# Minibinder design against a Campylobacterota J domain-containing protein

Target sequence: MIFTYEEINDALETMSLPRYITREDIKNRYRHLAKKLHPDVGGSAEEMERLNRAYELLVGYIEDFKYSFDEIEIAKQSPILDHSQRFKP

Starting minibinder: MSEKEIDEERLDMLIDILLEVLLELSKFAKRPGASIEQFERLMEKYREILEKLVPKYLDEEHAKKFKSLMEMMFAIKLREFKRMKEEKKQ

Predicted structure:
Amino acid sequence: MIFTYEEINDALETMSLPRYITREDIKNRYRHLAKKLHPDVGGSAEEMERLNRAYELLVGYIEDFKYSFDEIEIAKQSPILDHSQRFKP
Amino acid sequence: MSEKEIDEERLDMLIDILLEVLLELSKFAKRPGASIEQFERLMEKYREILEKLVPKYLDEEHAKKFKSLMEMMFAIKLREFKRMKEEKKQ
């Protein structure tokens, strides 16, 4: 699957998601939106289809992502550890 | 945890399972040679599994919400697959 910046940005905007997130953040937001777009509360199939495509794109990006397991990349995921590295001369 | 919060957690669990099913349907749709008939049979198998889970975890109110959502999502996936097949005929 090929991912462009514009496609990812549009998916994040569709789901009202920030750029620094986990897969769980995406699932939580999806559940919230899906309940609001339910046909019983006035949601449309077109809106739900857009939500689903955004979700699939973001999850596909994550599933195809090549992880690096080196010290620097691991530190970026730890706010306390990442903070101390940023402030070191 | 209140009884209402537990019911919402169970609905969320079923929605998470539905999401995984939808991803699997999308992966199947991308296989070379996947037919609409094969897709519909796979979707029906998933529907049967999900409908067996519903009464185990959800009361009538949440079961109705989940089933309506599930059917909408399945309809959307089938429509998307049919459009994809029509585009590839050209």
């Amino acid at each position: 699957m090929i991912f462009t910046y514009e496609e990812i940005n549009d998916a994040l905007e569709t789901m009202s998601l920030p750029r620094y997130i986990t897969r769980e953040d995406i699932k939580n937001r999806y559940r919230h939106l899906a309940k609001k777009l339910h046909p019983d509360v006035g949601g449309s199939a077109e809106e739900m289809e857009r939500l689903n495509r955004a979700y699939e794109l973001l999850v596909g990006y994550i599933e195809d992502f090549k992880y690096s397991f080196d010290e620097i990349e691991i530190a970026k995921q730890s706010p306390i550890l990442d903070h101390s590295q940023r402030f070191k001369p | 945890m209140s009884e209402k919060e537990i019911d919402e957690e169970r609905l969320d669990m079923l929605i998470d399972i539905l999401l995984e099913v939808l991803l699997e349907l999308s992966k199947f749709a991308k296989r070379p040679g996947a037919s609409i008939e094969q897709f519909e049979r796979l979707m029906e198998k998933y529907r049967e599994i999900l409908e067996k889970l519903v009464p185990k975890y959800l009361d009538e109110e949440h079961a109705k919400k989940f089933k309506s959502l599930m059917e909408m999502m399945f309809a959307i996936k089938l429509r998307e697959f049919k459009r994809m097949k029509e585009e590839k005929k050209q």

All structures and outcomes described here were computed, and none was measured in an experiment.

1. The predicted affinity conferred by D16E+K77R+R83H fell far below that of the parent sequence, here the starting design. Binder D16, in helix 1, had formed a salt bridge with target R31, while K77 and R83, in helix 3, had paired with target E56 and E49. The mutant could not be placed reliably on the target. Longer side chains at 16 and 77 may have misaligned their pairs, and histidine is mostly uncharged at neutral pH.

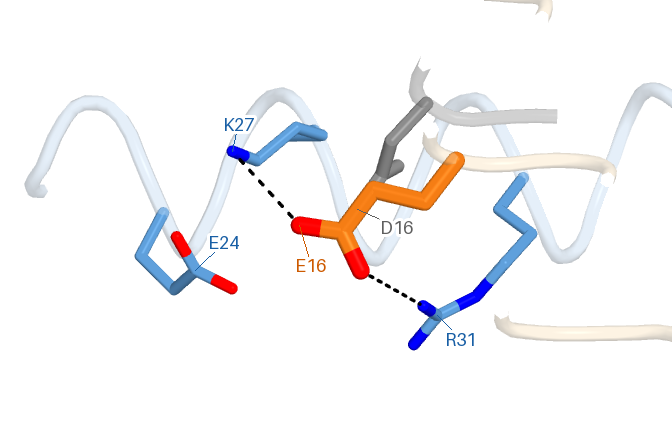
D16E near target E24, K27 and R31, with the old side chain in gray, the new one in orange and target residues in blue. Throughout, dashed lines are the polar contacts of just the one model drawn; some don't hold up in repeat predictions, and the text doesn't count them.

2. With D16E+S68Q+I76R engineered into the binder, the target was predicted to find it a much looser partner, and no dependable complex emerged. In helix 3, S68 had only grazed the target loop at H38, P39 and D40, but I76 had rested against target M48 and E49. A long, charged arginine may have fitted that spot poorly, though the repeated D16E was also a suspect.

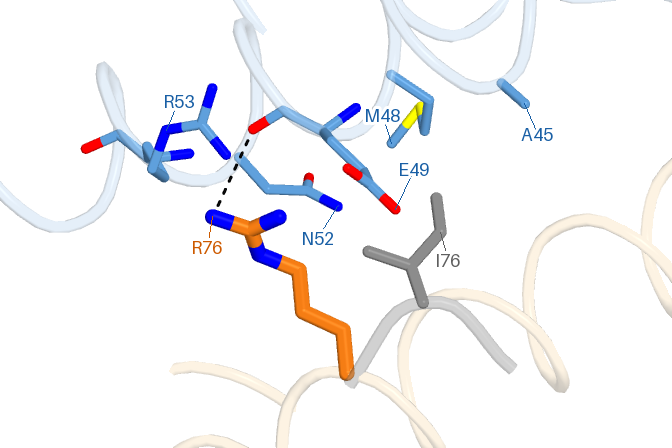
I76R near target A45, M48, E49, N52 and R53.

3. In a word, the prediction for E20P+L69A+I76T was worse. T76 gained a hydrogen bond to target E49 but gave up the packing on target M48, and A69 retained only a faint touch on target H38. P20 lost the salt bridge to target R23 and may have distorted helix 1, since proline lacks a backbone NH. Binder D12 and D16 also lost some of their hold on target R31.

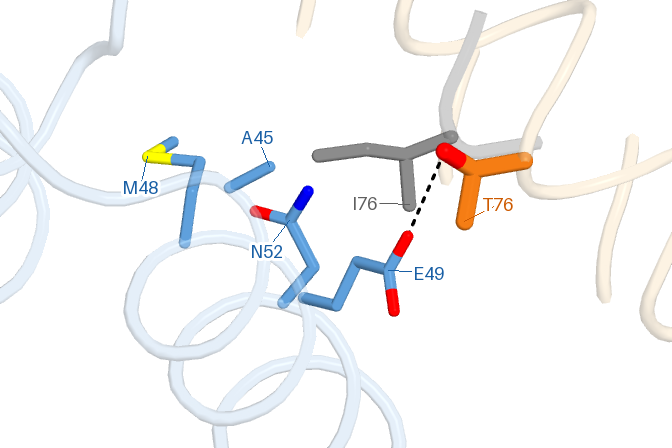
I76T near target A45, M48, E49 and N52.

4. The modelled affinity of M72K+E80R+R83N trailed that of the parent sequence. All three edits lay in helix 3. K72 still lay against target P39 and M48, as methionine had, but brought a charge to that nonpolar patch. R80 exchanged an unfavorable neighbor, target E49, for another like charge, target R53. N83 lost the salt bridge to target E49, so the net effect was probably a poorer match of charges.

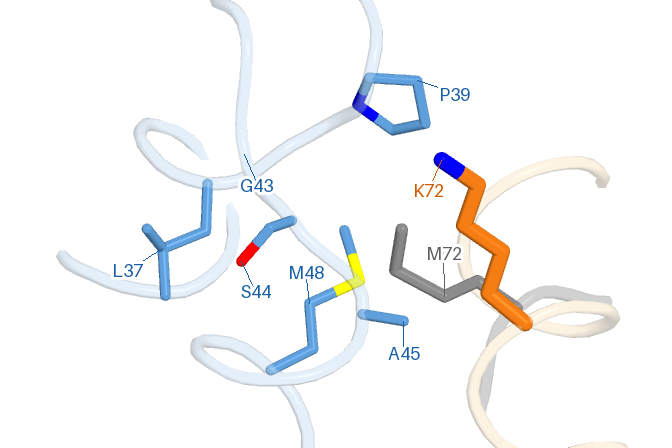
M72K near target L37, P39, A45 and M48.

5. Given D12S+E20R+M72V, the binder was expected to be a far looser partner for the target. No convincing arrangement was found, so only the old contacts offered clues. The edits removed the helix 1 acids that had paired with target R31 and K35 (D12) and target R23 (E20). Valine may also have been too short to span target P39 and M48 as M72 had.

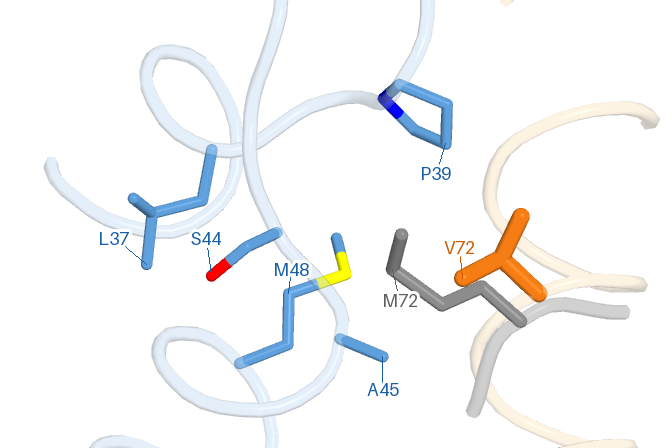
M72V near target L37, P39, A45 and M48.

6. For D16P+E20I+M73F, the computed verdict was much worse, and the mutant's position on the target was uncertain. Helix 1 lost the acids facing target R31 and R23 and acquired a proline. In helix 3, a rigid ring replaced the flexible M73 that had lain against target M48 and N52, which may have caused crowding.

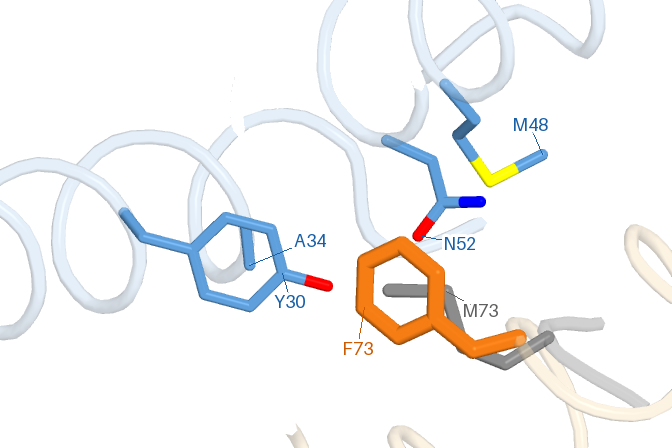
M73F near target Y30, A34, M48 and N52.

7. The affinity predicted for L14E+L22M+L69I exceeded that of the parent sequence, and all three edits were carried forward. In helix 3, I69 settled against target H38 and P39, where leucine had made only glancing contacts. In helix 1, M22 lightly touched target N52 and E56, and position 14 stayed off the target. Binder L11 gained packing on target K35 and S68 a hydrogen bond to target D40, although contact with target R31 weakened. A closer fit at the target loop was a plausible cause, but no edit was tested alone.

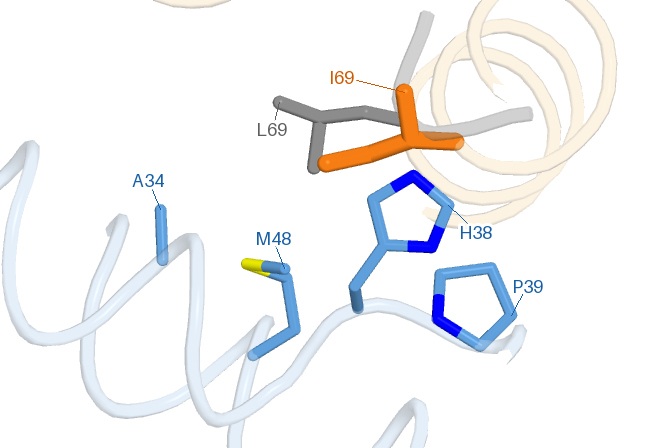
L69I near target A34, H38, P39 and M48.

8. When D12N was built into the new parent sequence, the target was predicted to find it an essentially unchanged partner, and the edit was not kept. N12 still leaned on target R31, and a hydrogen bond replaced the salt bridge to target K35. Asparagine has nearly the shape of aspartate, which apparently sufficed at this helix 1 position.

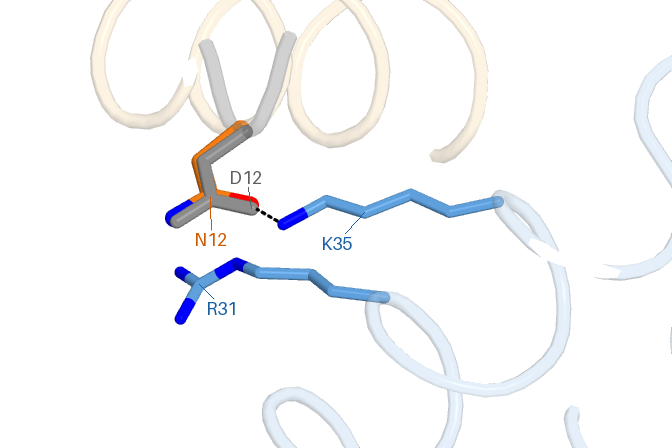
D12N near target R31 and K35.

9. Summed up in a word, M73V was predicted to be better, and it joined the parent sequence. M73 had pressed on target M48, whereas the smaller V73 merely brushed target Y30 and N52. The gains came in helix 1, where M22 packed against target Y55 and E56, and E20 regained its salt bridge to target R23. Helix 3 lost some contacts with the target loop from H38 to D40. Removing bulk at 73 may have let helix 1 seat more closely.

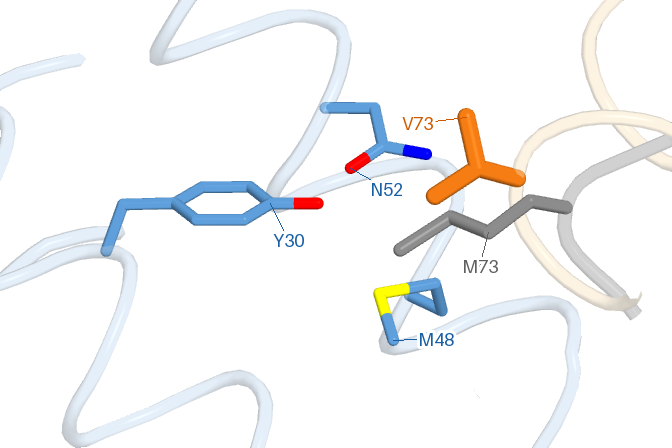
M73V near target Y30, M48 and N52.

10. The computed affinity of E8Q+D12S+S26H lagged far behind that of the parent sequence. Both E8 and D12 had formed salt bridges with target K35. Q8 now scarcely reached it, and S12 kept a hydrogen bond to it but let go of target R31. Farther along helix 1, H26 lay against target E63 in place of serine's hydrogen bond to target E56. The binder shifted, bringing its R10, L11 and E14 to the target's H38 and D40 region, which suggested that the original polar contacts had held helix 1 in register.

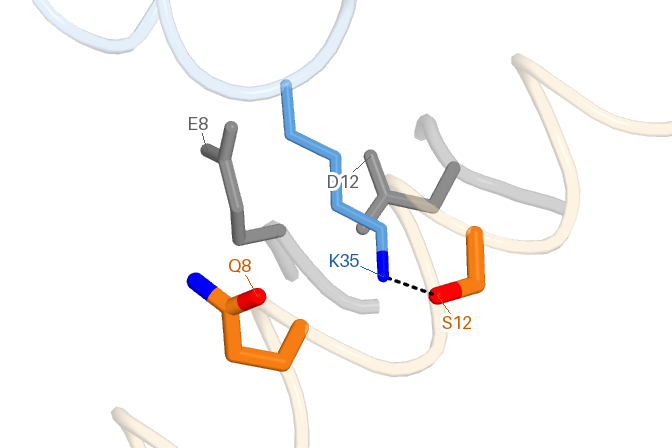
D12S and E8Q near target K35, with the old binder laid onto the new pose.

11. With L42K in the binder, the target was expected to find it about as tight a partner as before, and the edit was dropped. Neither leucine nor lysine at this helix 2 position made lasting contact with the target, consistent with the lack of effect.

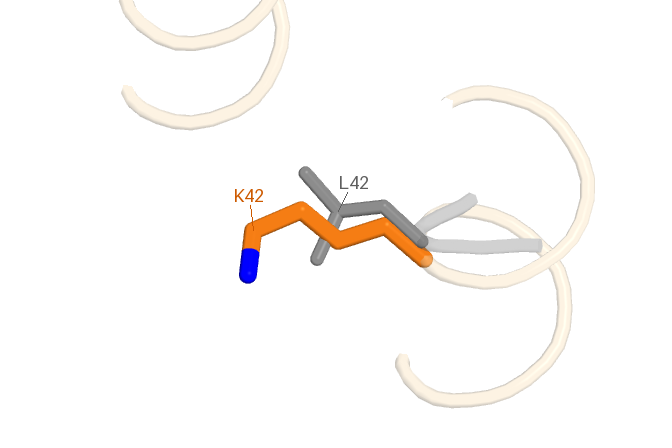
L42K, with no target residue close enough to be drawn.

12. The short verdict on D12E+D16Y+S68L was a prediction of far worse, with no trustworthy complex. E12 lengthened the acid that had paired with target R31 and K35, and Y16 replaced the other partner of target R31 with a bulky neutral ring. L68 could not supply serine's side-chain hydrogen bond to target H38, and may have crowded that loop.

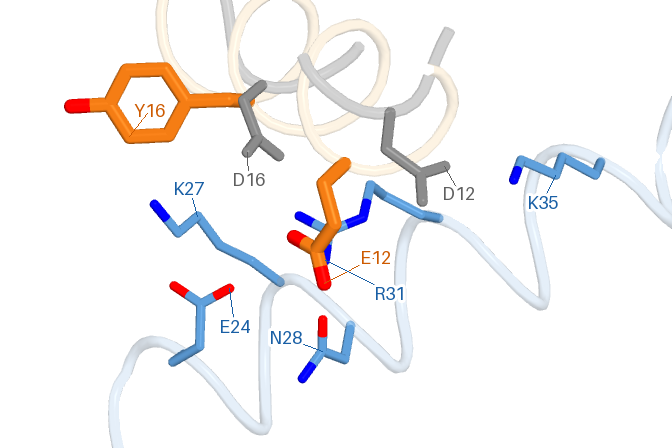
D12E and D16Y near target K27, R31 and K35, with the mutant laid onto the earlier design's pose.

13. The affinity expected from L19R+K30W+E80Q was far below that of the parent sequence, and the mutant found no reliable placement. L19, in helix 1, had nestled against target Y30 and Y55, so burying a charge there was the likeliest problem. Binder K30 had hardly touched target M1, and E80Q removed a like charge near target E49, but their separate effects were unknown.

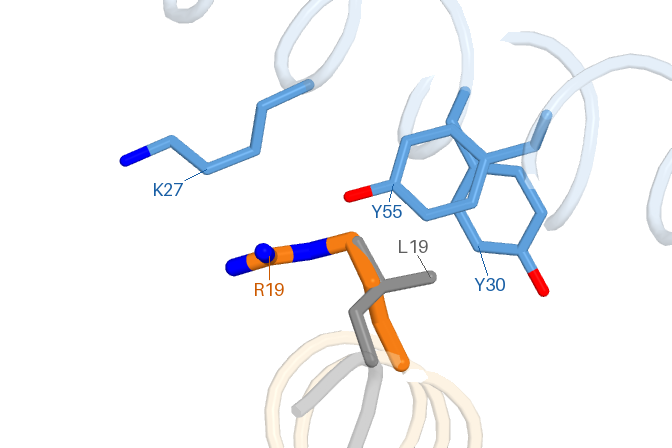
L19R near target K27, Y30 and Y55.

14. Carrying I15V+M72L+K77L, the binder was modelled as a much looser partner, without a well-defined position on the target. I15 had packed against target Y30, R31 and K35, and M72 against target P39 and M48. Both replacements stayed hydrophobic but had less reach, which may have loosened the fit of both helices. L77 also removed the charge that had paired with target E56.

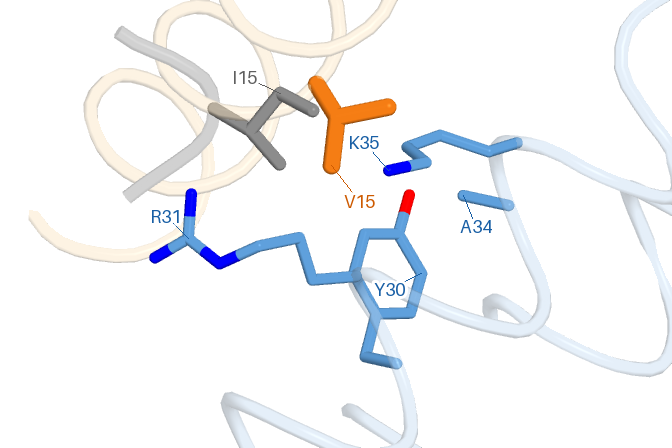
I15V near target Y30, R31, A34 and K35.

15. In brief, D16N+L23D+K65F was predicted to be far worse, and no credible complex was obtained. L23, in helix 1, had lain against target Y55 and E56, where aspartate would lose hydrophobic contact and face another acid. N16 removed the charge paired with target R31, and F65 put a ring where lysine had rested on target H38. Any of these could have contributed.

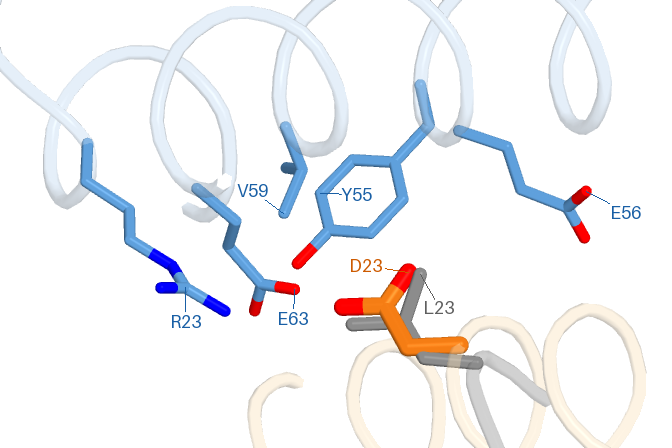
L23D near target Y55, E56, V59 and E63, with the mutant laid onto the earlier design's pose.

16. The predicted affinity conferred by E40K roughly equalled that of the parent sequence, which was retained. This helix 2 position made no persistent target contact before or after, probably explaining why even a charge reversal mattered so little.

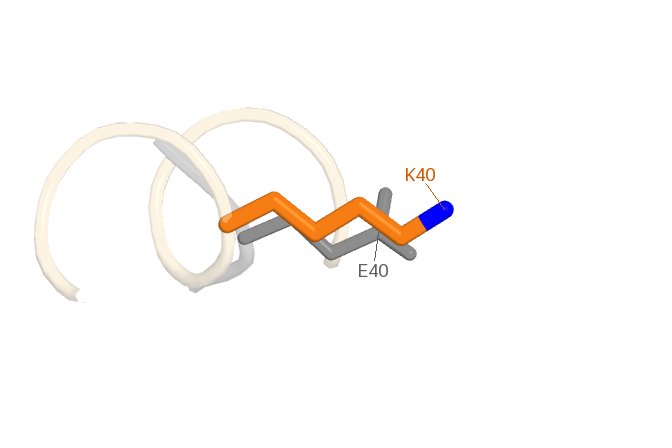
E40K, with no target residue close enough to be drawn.

17. When D12N was tried again, now alongside V73, the target was predicted to find the binder much the same partner, and D12 stayed. This time aspartate had formed salt bridges with both target R31 and K35. Asparagine kept the packing on the first and hydrogen-bonded to the second, again suggesting that this charge was dispensable while the neighboring acids remained.

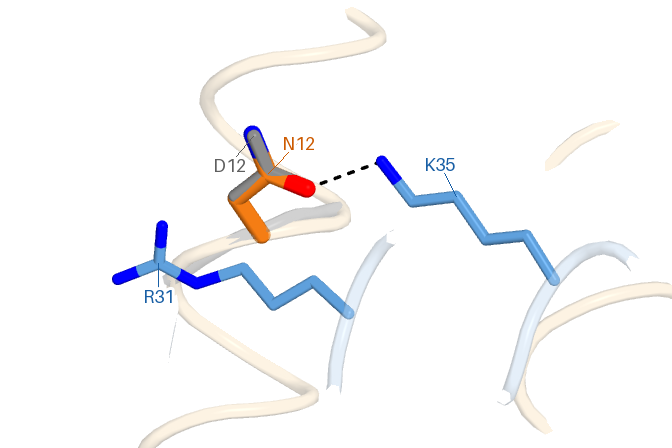
D12N near target R31 and K35.

18. The one-word prediction for A29G+L53G+S68G was better, and the mutant became the parent sequence. Position 29 in helix 1 and position 53 in a loop stayed clear of the target. G68 gave up serine's hydrogen bond and packing with target H38, only skimming target H38 and P39, while binder K65 regained a backbone hydrogen bond to target H38. Glycine may have made room for the target loop, but the contacts did not clearly explain the gain or tie it to one edit.

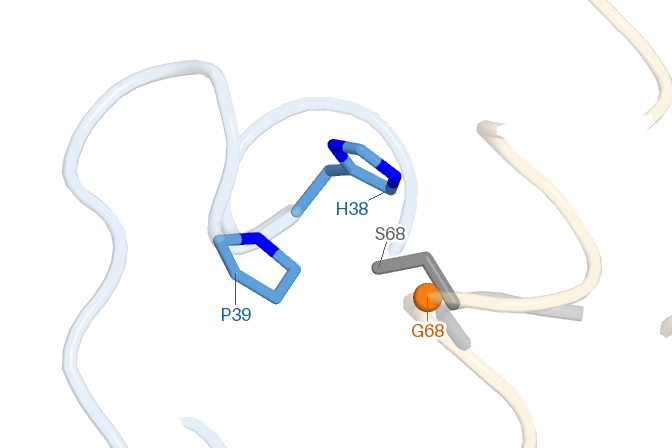
S68G near target H38 and P39.

19. The modelled affinity of E8L+L11K+I69V fell well short of that of the parent sequence. L8 and K11 both left the interface, ending a salt bridge and a packing contact with target K35. Binder D12 and I15 lost their contacts with that lysine too, while V69 lay against target H38 where isoleucine had met target A34. Removing an acid and adding a base near target K35 probably pushed it away from helix 1.

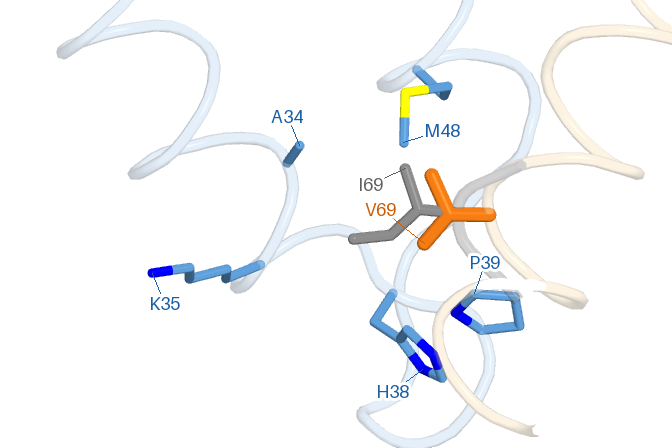
I69V near target A34, K35, H38, P39 and M48.

The best design overall was mutant 18, which carried L14E+L22M+A29G+L53G+S68G+L69I+M73V. It was predicted to bind far better than the starting design, with a confidently modelled interface.

Final sequence: MSEKEIDEERLDMEIDILLEVMLELSKFGKRPGASIEQFERLMEKYREILEKGVPKYLDEEHAKKFKGIMEMVFAIKLREFKRMKEEKKQ

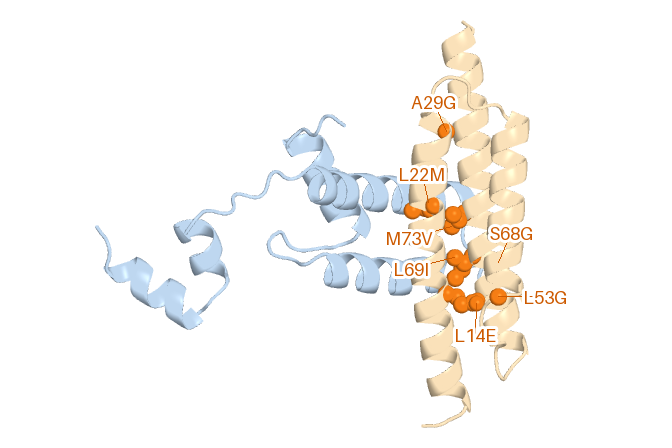
The final complex, with the target in pale blue, the binder in pale orange and side chains that differ from the start as orange spheres.

For this target, the predictions favored an interface carried by binder helices 1 and 3. Early in helix 1, they favored acids at 8, 12 and 16 facing target K35 and R31, with asparagine tolerated at 12. Every mutant that altered D16 fared far worse, though each had other edits. Hydrophobic L11, I15, L19, M22 and L23 covered target Y30, Y55 and neighboring side chains, and the small polar S26 hydrogen-bonded to target E56.

In helix 3, the predictions favored I69 against target A34, the long, nonpolar M72 against target P39, A45 and M48, and I76 against target M48 and E49. Small residues suited 73 and perhaps 68, while K64 and K65 made backbone hydrogen bonds to target H38. Basic K77 paired with target E56, and R79 and R83 with target E49. E80 paired with target R53 despite lying near target acids.

The predictions disfavored mutants that charged or shortened the main packing residues, put proline in helix 1, or removed several salt bridges together, although these lessons came from combined edits. Single edits at helix 2 positions 40 and 42 made no appreciable predicted difference.